# Refining a nanobody against a Thiothrix DUF4189 protein

The target is a DUF4189 domain-containing protein from Thiothrix.

Target sequence: MLRLRTIAWLMSLSWLAMLPVSLAAKPAPAPANLIKVYKYQGSLQCQGGGEPLAKMRRQLIKRGVKVLAGQCGVDGLIYPAVCGAPDGHINIFTIQRQSLVKAQSQGFDLLRNLPDAQVTYCKPAP

Starting nanobody, numbered sequentially along the chain: EVQLVESGGGVVQPGGSLRLSCAASGSIFRILNMYWYRQAAGIERELIATISNTGTTKYVDSVKGRFTISRDNSENTMYLQMNSLRAEDTGLYYCAAIVRRRGSAGFYWGQGTLVTVSS

Predicted complex (target, then binder):
């Protein structure tokens, strides 16, 4: 009787240990009627800069794009450690599929074109 | 495996024009963002223009209205049309790009092409 309970506990621990690591690094897939798009913040190594998530969200809304979610991220690329090079920071938005062409006219592209992209915390406001 | 090669640099008088090219070759699935940088002697490399794969452009204020970035995706080539050149435009001009290969992506630099604006 005690052996059956021990097997059940071991099986549940192995499933729980695997989930948190996988979800923290990669963006979740969008629902079927939604897509994820990105735009580079435009920040540079050593120099900072770039457009923050909130400003870019407002630019999309101003153009008539419904924005359902916004996230900060990186493109997942390796850059040379040189001041003035890109730092890979992106803003990611979940939008309706029919808004794609309008978002592309504003410089956004499909997140799937960055296969190594990762979600990150946003930089705190100064 | 991906190479960027700049050309079109040279010596020009103030007020003159030059057209730079950046040709990408190798294992290319898609070129994403493309960039022009310049570096004057003793100064850090400066981003001056960006063009996305969707054609969206951005310029720094010092070149806005004088320089035009463009790209030909069928030729994997980017251009920088430089008009109304000034002495302070002298420097080494680099192209850079984010290039998607099959199953991966990377950031690549060119070797640079020299632009000299002098009387």
């Amino acid at each position: 009787m005690l052996r059956l309970r021990t097997i059940a506990w071991l099986m549940s621990l192995s499933w729980l240990a695997m989930l948190p690591v996988s979800l923290a690094a990669k963006p979740a897939p969008a629902p079927a009627n939604l897509i994820k798009v990105y735009k580079y913040q435009g920040s540079l190594q050593c120099q900072g800069g770039g457009e923050p998530l909130a400003k870019m969200r407002r630019q999309l809304i101003k153009r008539g794009v419904k924005v359902l979610a916004g996230q900060c991220g990186v493109d997942g690329l390796i850059y040379p450690a040189v001041c003035g090079a890109p730092d890979g920071h992106i803003n990611i938005f979940t939008i309706q599929r029919q808004s794609l062409v309008k978002a592309q006219s504003q410089g956004f592209d499909l997140l799937r074109n960055l296969p190594d992209a990762q979600v990150t915390y946003c930089k705190p406001a100064p | 495996e991906v190479q960027l090669v700049e050309s079109g640099g040279g010596v020009v008088q103030p007020g003159g024009s030059l057209r730079l090219s950046c040709a990408a070759s190798g294992s290319i699935f898609r070129i994403l963002n493309m960039y022009w940088y310049r570096q004057a002697a003793g100064i850090e490399r400066e981003l001056i223009a960006t063009i996305s794969n969707t054609g969206t452009t951005k310029y720094v204020d010092s070149v806005k209205g004088r320089f035009t970035i463009s790209r030909d995706n069928s030729e994997n080539t980017m251009y920088l049309q430089m008009n109304s050149l000034r002495a302070e435009d002298t420097g080494l001009y680099y192209c850079a790009a984010i290039v998607r290969r099959r199953g991966s992506a990377g950031f690549y630099w060119g070797q640079g092409t020299l632009v000299t604006v002098s009387s």

Every structure and outcome here is a computer prediction, untested by experiment.

## The CDR loops and the target's Y40

In round 1, what do the binder swaps L32T, I98L, R100L and S104R do together?

Result: A large predicted loss, so the starting design stays. The binder's I98 originally rests against target Y40 and L77, while the other three positions only graze the target. The variant cannot be placed reliably. Reshaping position 98 may disturb that hydrophobic fit, but no single swap can be blamed.

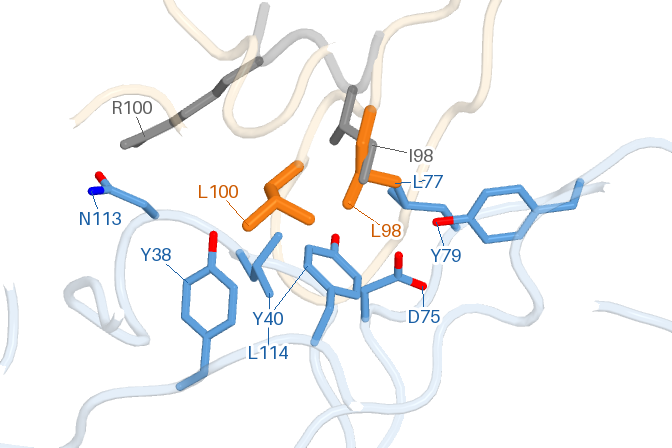
I98L and R100L overlaid on the earlier pose near target Y40, L77 and N113, with old side chains gray, new ones orange and target residues blue. In every panel, a dashed line is a polar contact in that particular model; some don't hold up in repeat predictions, and the text doesn't count them.

How does round 2 fare with L32N and T54V?

Result: It comes out ahead in the prediction and becomes the best design so far. Binder N32 settles against target Y40, where leucine made only glancing contacts nearby. V54, lacking threonine's hydroxyl, gives up a hydrogen bond to the target's Q104 backbone and lies against Q106 and G107. The pose shifts: binder R100 gains a salt bridge to target D109, while binder N33 loosens from Y40. The gain may owe something to this whole rearrangement.

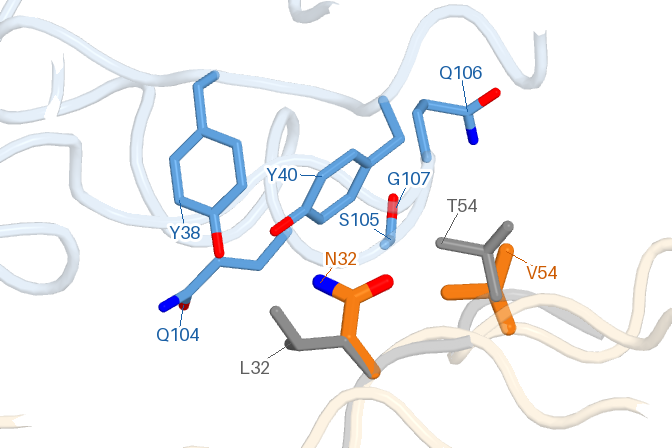
T54V and L32N near target Y40, Q104, Q106 and G107, with the old binder overlaid on the new pose.

What happens when round 3 combines Y35K and A105Y?

Result: Predicted affinity decreases sharply, and neither swap is kept. Binder Y35 had covered target P86, and binder A105 had touched target L77. Now no dependable pose emerges. Losing a favorable aromatic-proline pairing could be responsible, as could crowding at 105.

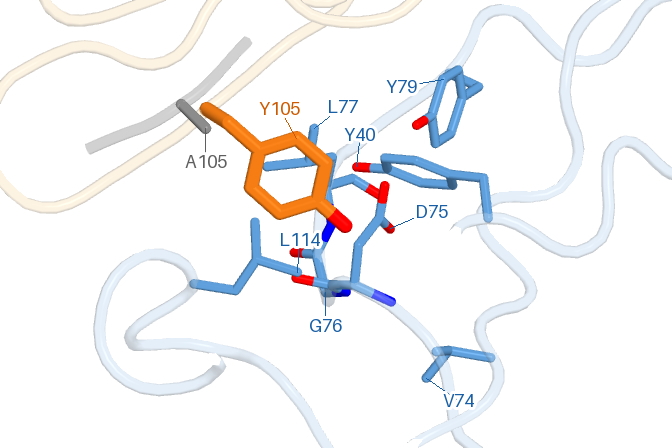
A105Y overlaid on the earlier pose near target L77, Y79 and L114.

Where do N33S and N53D take the design in round 4?

Result: The predicted effect is negative, and both are dropped. At binder position 33, the shorter serine loses a faint contact with target Y40, while D53 skims target G107 just as asparagine did. These small differences do not explain the loss.

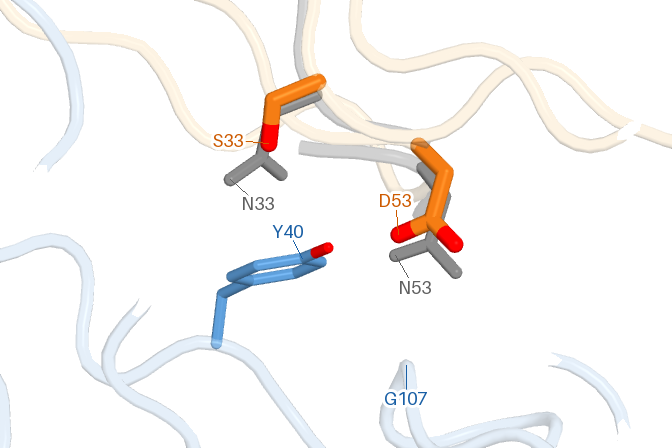
N53D and N33S beside target G107 and Y40.

What comes of N32S, V54I, R100K and G106A in round 5?

Result: The variant is a far poorer predicted binder and is set aside. Beforehand, binder N32 meets target Y40, V54 meets target Q106 and G107, and G106 brushes target L77. Binder R100 pairs with target D109 and hydrogen-bonds to N113. Afterward the pose is uncertain. Lysine keeps arginine's charge but not its broad hydrogen-bonding group, one of several ways these modest swaps might add up.

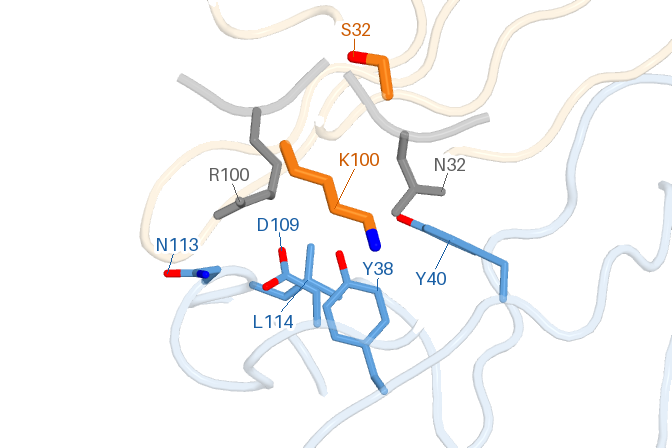
R100K and N32S overlaid on the earlier pose near target Y40, D109 and N113.

## Around the target's L77 and Y40

How do I98V and A105F play out in round 6?

Result: They fall far behind in the prediction and are discarded. Binder I98 had leaned on target Y40 and A105 on target L77, but the variant has no trustworthy placement. Valine removes a carbon from one contact while phenylalanine adds a whole ring to the other, and either could spoil the fit.

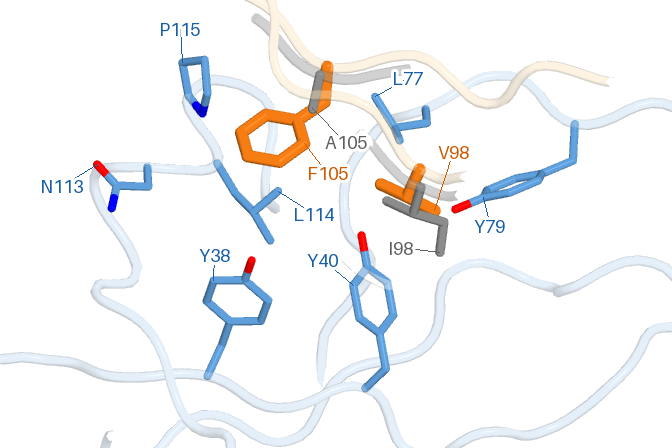
A105F and I98V near target Y40, L77 and L114.

What does A105R do alone in round 7?

Result: The predicted effect is strongly negative, so alanine stays. Its contact with target L77 gives way to an unresolved pose. This time position 105 is responsible, probably because a long, charged side chain is a poor partner for the target's leucine.

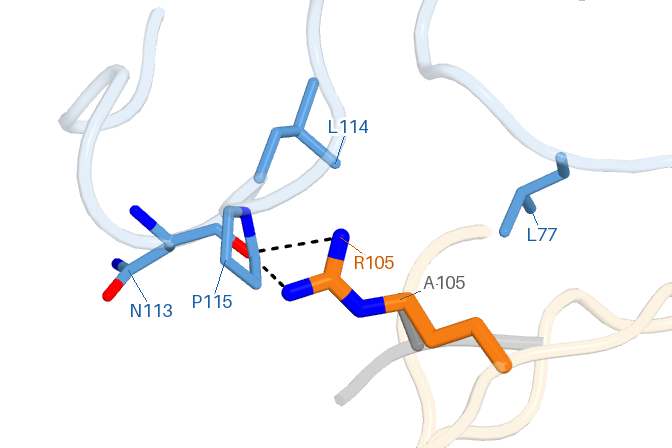
A105R near target L77, N113 and L114.

And Y35F with A105L, in round 8?

Result: Predicted affinity decreases, and the pair is left behind. Binder L105 still reaches target L77, but F35, without tyrosine's hydroxyl, only grazes target P86. Binder R100 also loses its salt bridge to target D109. The weakened contacts may explain the loss, though leucine's own share is unknown.

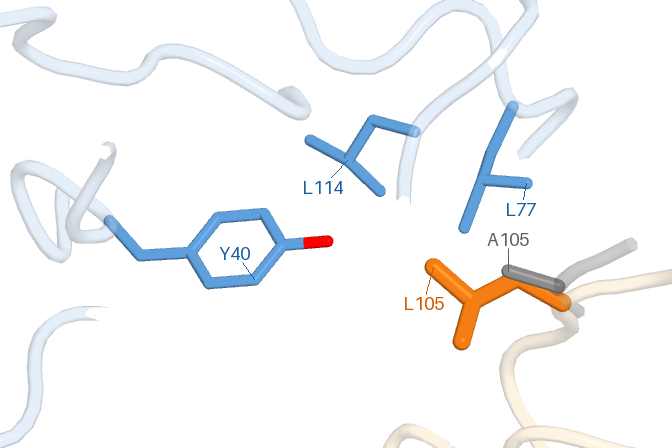
A105L near target Y40, L77 and L114.

How does the design respond to I98D in round 9?

Result: With a large predicted loss, so I98 remains. The binder's isoleucine had pressed against target Y40, and with aspartate no convincing pose appears. A likely reason is that a carboxylate offers little hydrophobic surface and is costly to pull out of water.

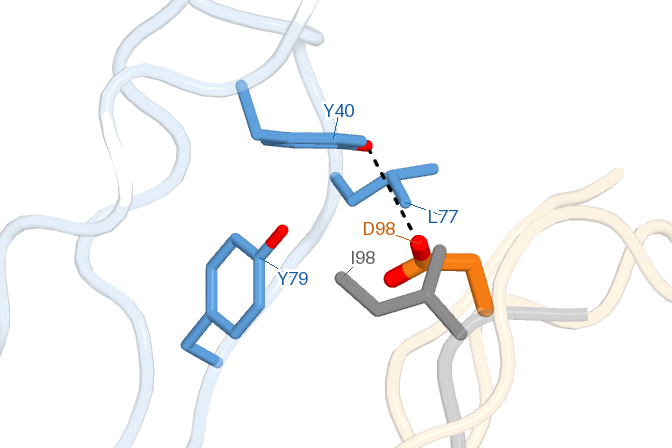
I98D near target Y40, L77 and Y79.

What about N32Y in round 10?

Result: It makes a much poorer predicted binder and is not kept. The binder's small asparagine had fitted against target Y40, whereas the tyrosine variant cannot be positioned with confidence. The ring may be too bulky for this spot.

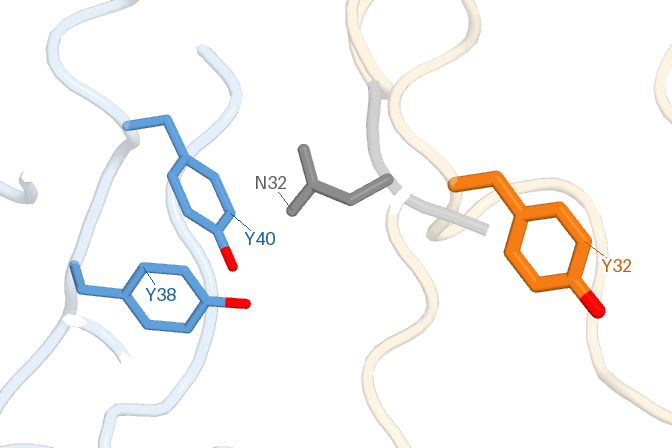
N32Y overlaid on the earlier pose beside target Y38 and Y40.

What follows from A105V in round 11?

Result: Predicted affinity increases, and V105 joins the best design so far. It keeps alanine's contact with target L77 and adds target L114. A compact, branched hydrophobic side chain seems just large enough to span the two leucines.

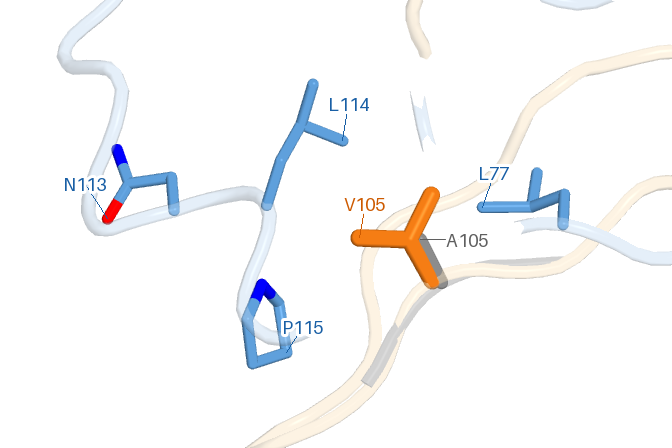
A105V near target L77, L114 and P115.

## Across the binding face

What is the effect of N32L, N33S, V54T and V105A in round 12?

Result: The variant comes out far behind in the prediction and is dropped. Binder L32 still touches target Y40 but lacks the hydrogen bond that N32 by now makes to target Y38. S33 loses a light touch on Y40, T54 only skims target G107 and its neighbors, and A105 no longer reaches target L114. Three of these swaps undo the earlier gains, which plausibly accounts for much of the loss.

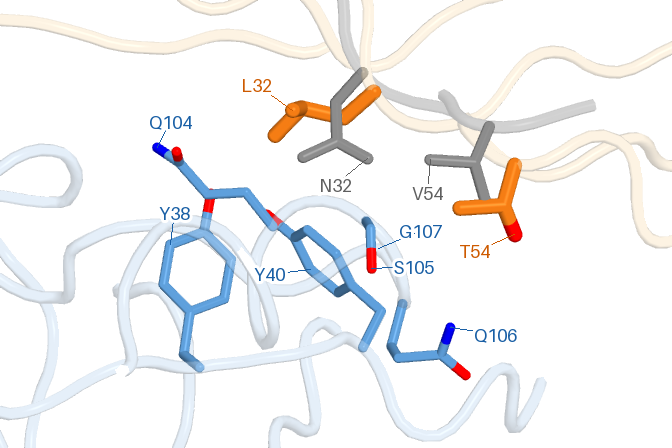
V54T and N32L near target Y38, Y40 and G107.

How do I98Y and F107M fare in round 13?

Result: Predicted affinity decreases steeply, and neither carries forward. Binder I98 had met target Y40, and F107 had nestled among target Y79, P80 and P86. The variant finds no reliable pose. Flexible methionine may be a weak substitute for a flat ring, or tyrosine may crowd position 98.

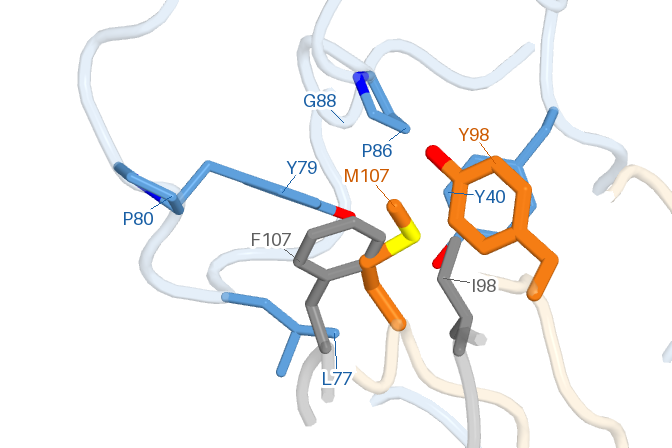
F107M and I98Y near target Y40, Y79, P80 and P86.

What do N32Q, N33E, Y35R and N53L bring in round 14?

Result: A large predicted loss, leaving the best design so far unchanged. The swaps replace binder N32, which engages target Y38 and Y40, and binder Y35, which covers target P86. Positions 33 and 53 had only marginal contacts. With the new pose uncertain, the changes at 32 and 35 are reasonable suspects, but neither is isolated.

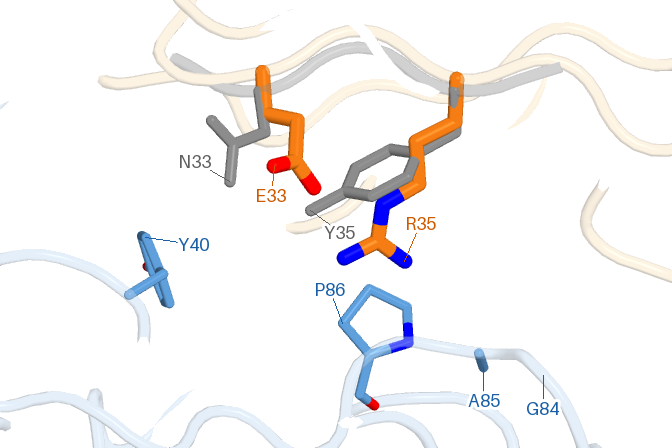
Y35R and N33E overlaid on the earlier pose near target Y40 and P86.

## The rim and the target's Y38 to Y40 strand

What does S52D do in round 15?

Result: The predicted effect is positive, and D52 is carried forward. The binder's serine had no consistent contact, while aspartate just reaches target K39. Attraction between opposite charges may help, although so light a contact is thin evidence.

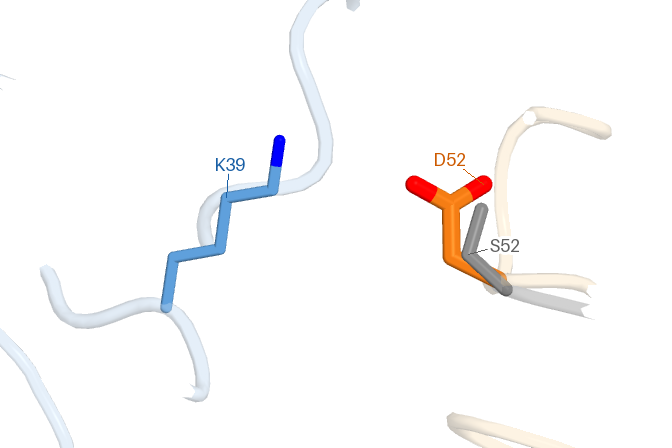
S52D beside target K39.

How does S104K compare in round 16?

Result: The prediction is essentially unchanged, so serine stays in the best design so far. Neither side chain at binder position 104 holds a lasting contact with the target, which fits the neutral outcome.

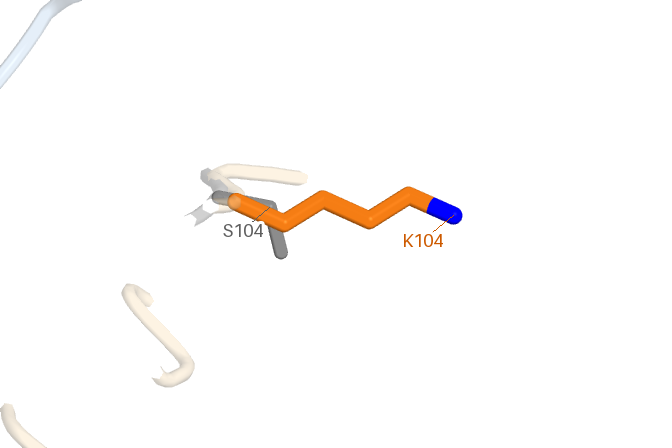
S104K, with no target residue close enough to draw.

What happens with G55S, T57A, R101S and S104K in round 17?

Result: The variant is a better predicted binder, and all four swaps are kept. None of these positions steadily touches the target, before or after. Elsewhere, binder N53 closes onto target G107, and R100 loses its hydrogen bond to target N113. An indirect effect on loop shape is possible, but the contacts offer no clear explanation.

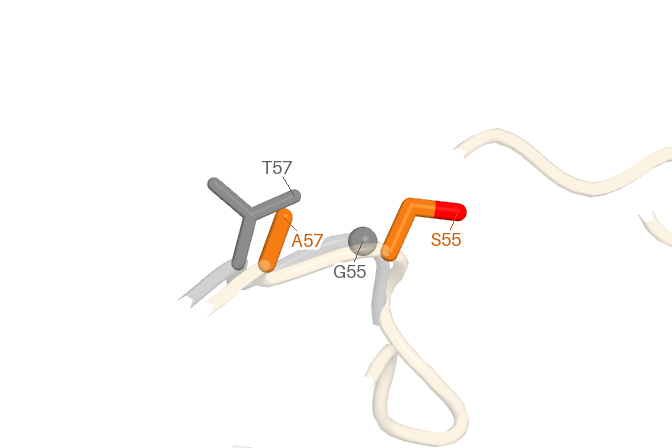
G55S and T57A, with no target residue close enough to draw.

What does N32L do on its own in round 18?

Result: A predicted loss, so asparagine stays. Binder N32 hydrogen-bonds to target Y38 and sits against Y40, while leucine merely brushes both. The two side chains are similar in size, which suggests that the polar amide matters here.

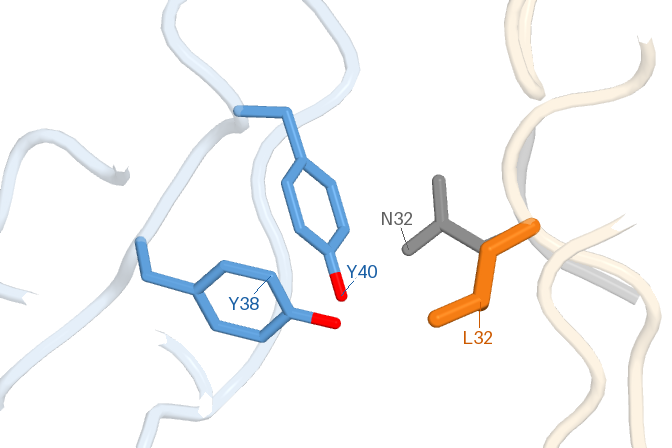
N32L beside target Y38 and Y40.

## The whole interface

The best design overall comes from round 17 and carries L32N, S52D, T54V, G55S, T57A, R101S, S104K and A105V. It is a far better predicted binder than the start, with a confidently modelled interface.

Final sequence: EVQLVESGGGVVQPGGSLRLSCAASGSIFRINNMYWYRQAAGIERELIATIDNVSTAKYVDSVKGRFTISRDNSENTMYLQMNSLRAEDTGLYYCAAIVRSRGKVGFYWGQGTLVTVSS

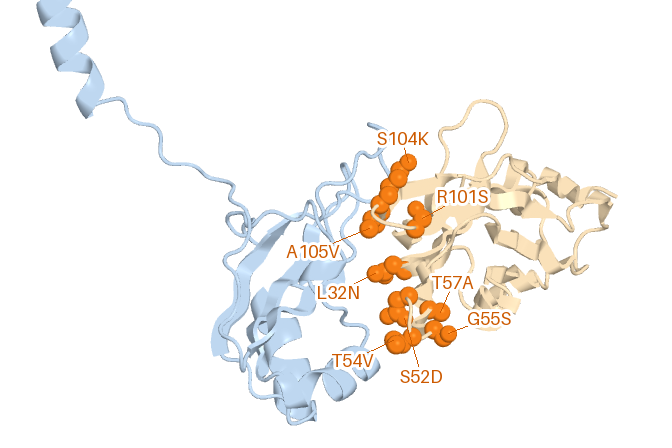
The final complex, with the target pale blue, the binder pale orange and side chains that differ from the start as orange spheres.

The predictions favor a hydrophobic core in the binder's CDR3: I98 against target Y40, a compact V105 between target L77 and L114, and aromatic F107 among target Y79, P80 and P86. In CDR1 they favor tyrosine at 35, over target P86, and a small amide at 32 that can hydrogen-bond to target Y38. The binder's framework residues Y37, L47 and W109 meet target G84, L44 and P80 respectively, though no round tests them.

Around that core, the favored binder has N53 and V54 against target G107, R100 against target N113, and an acidic residue at 52 near target K39. Binder positions 55, 57, 101 and 104 make no steady contact and accept the swaps kept there.

The clearest things to avoid, each a predicted loss on its own, are aspartate at 98, arginine at 105, and tyrosine or leucine at 32. Aromatic rings at 105 and replacements for Y35, R100 or F107 also look unfavorable, but they appear only alongside other swaps, so that advice is less certain.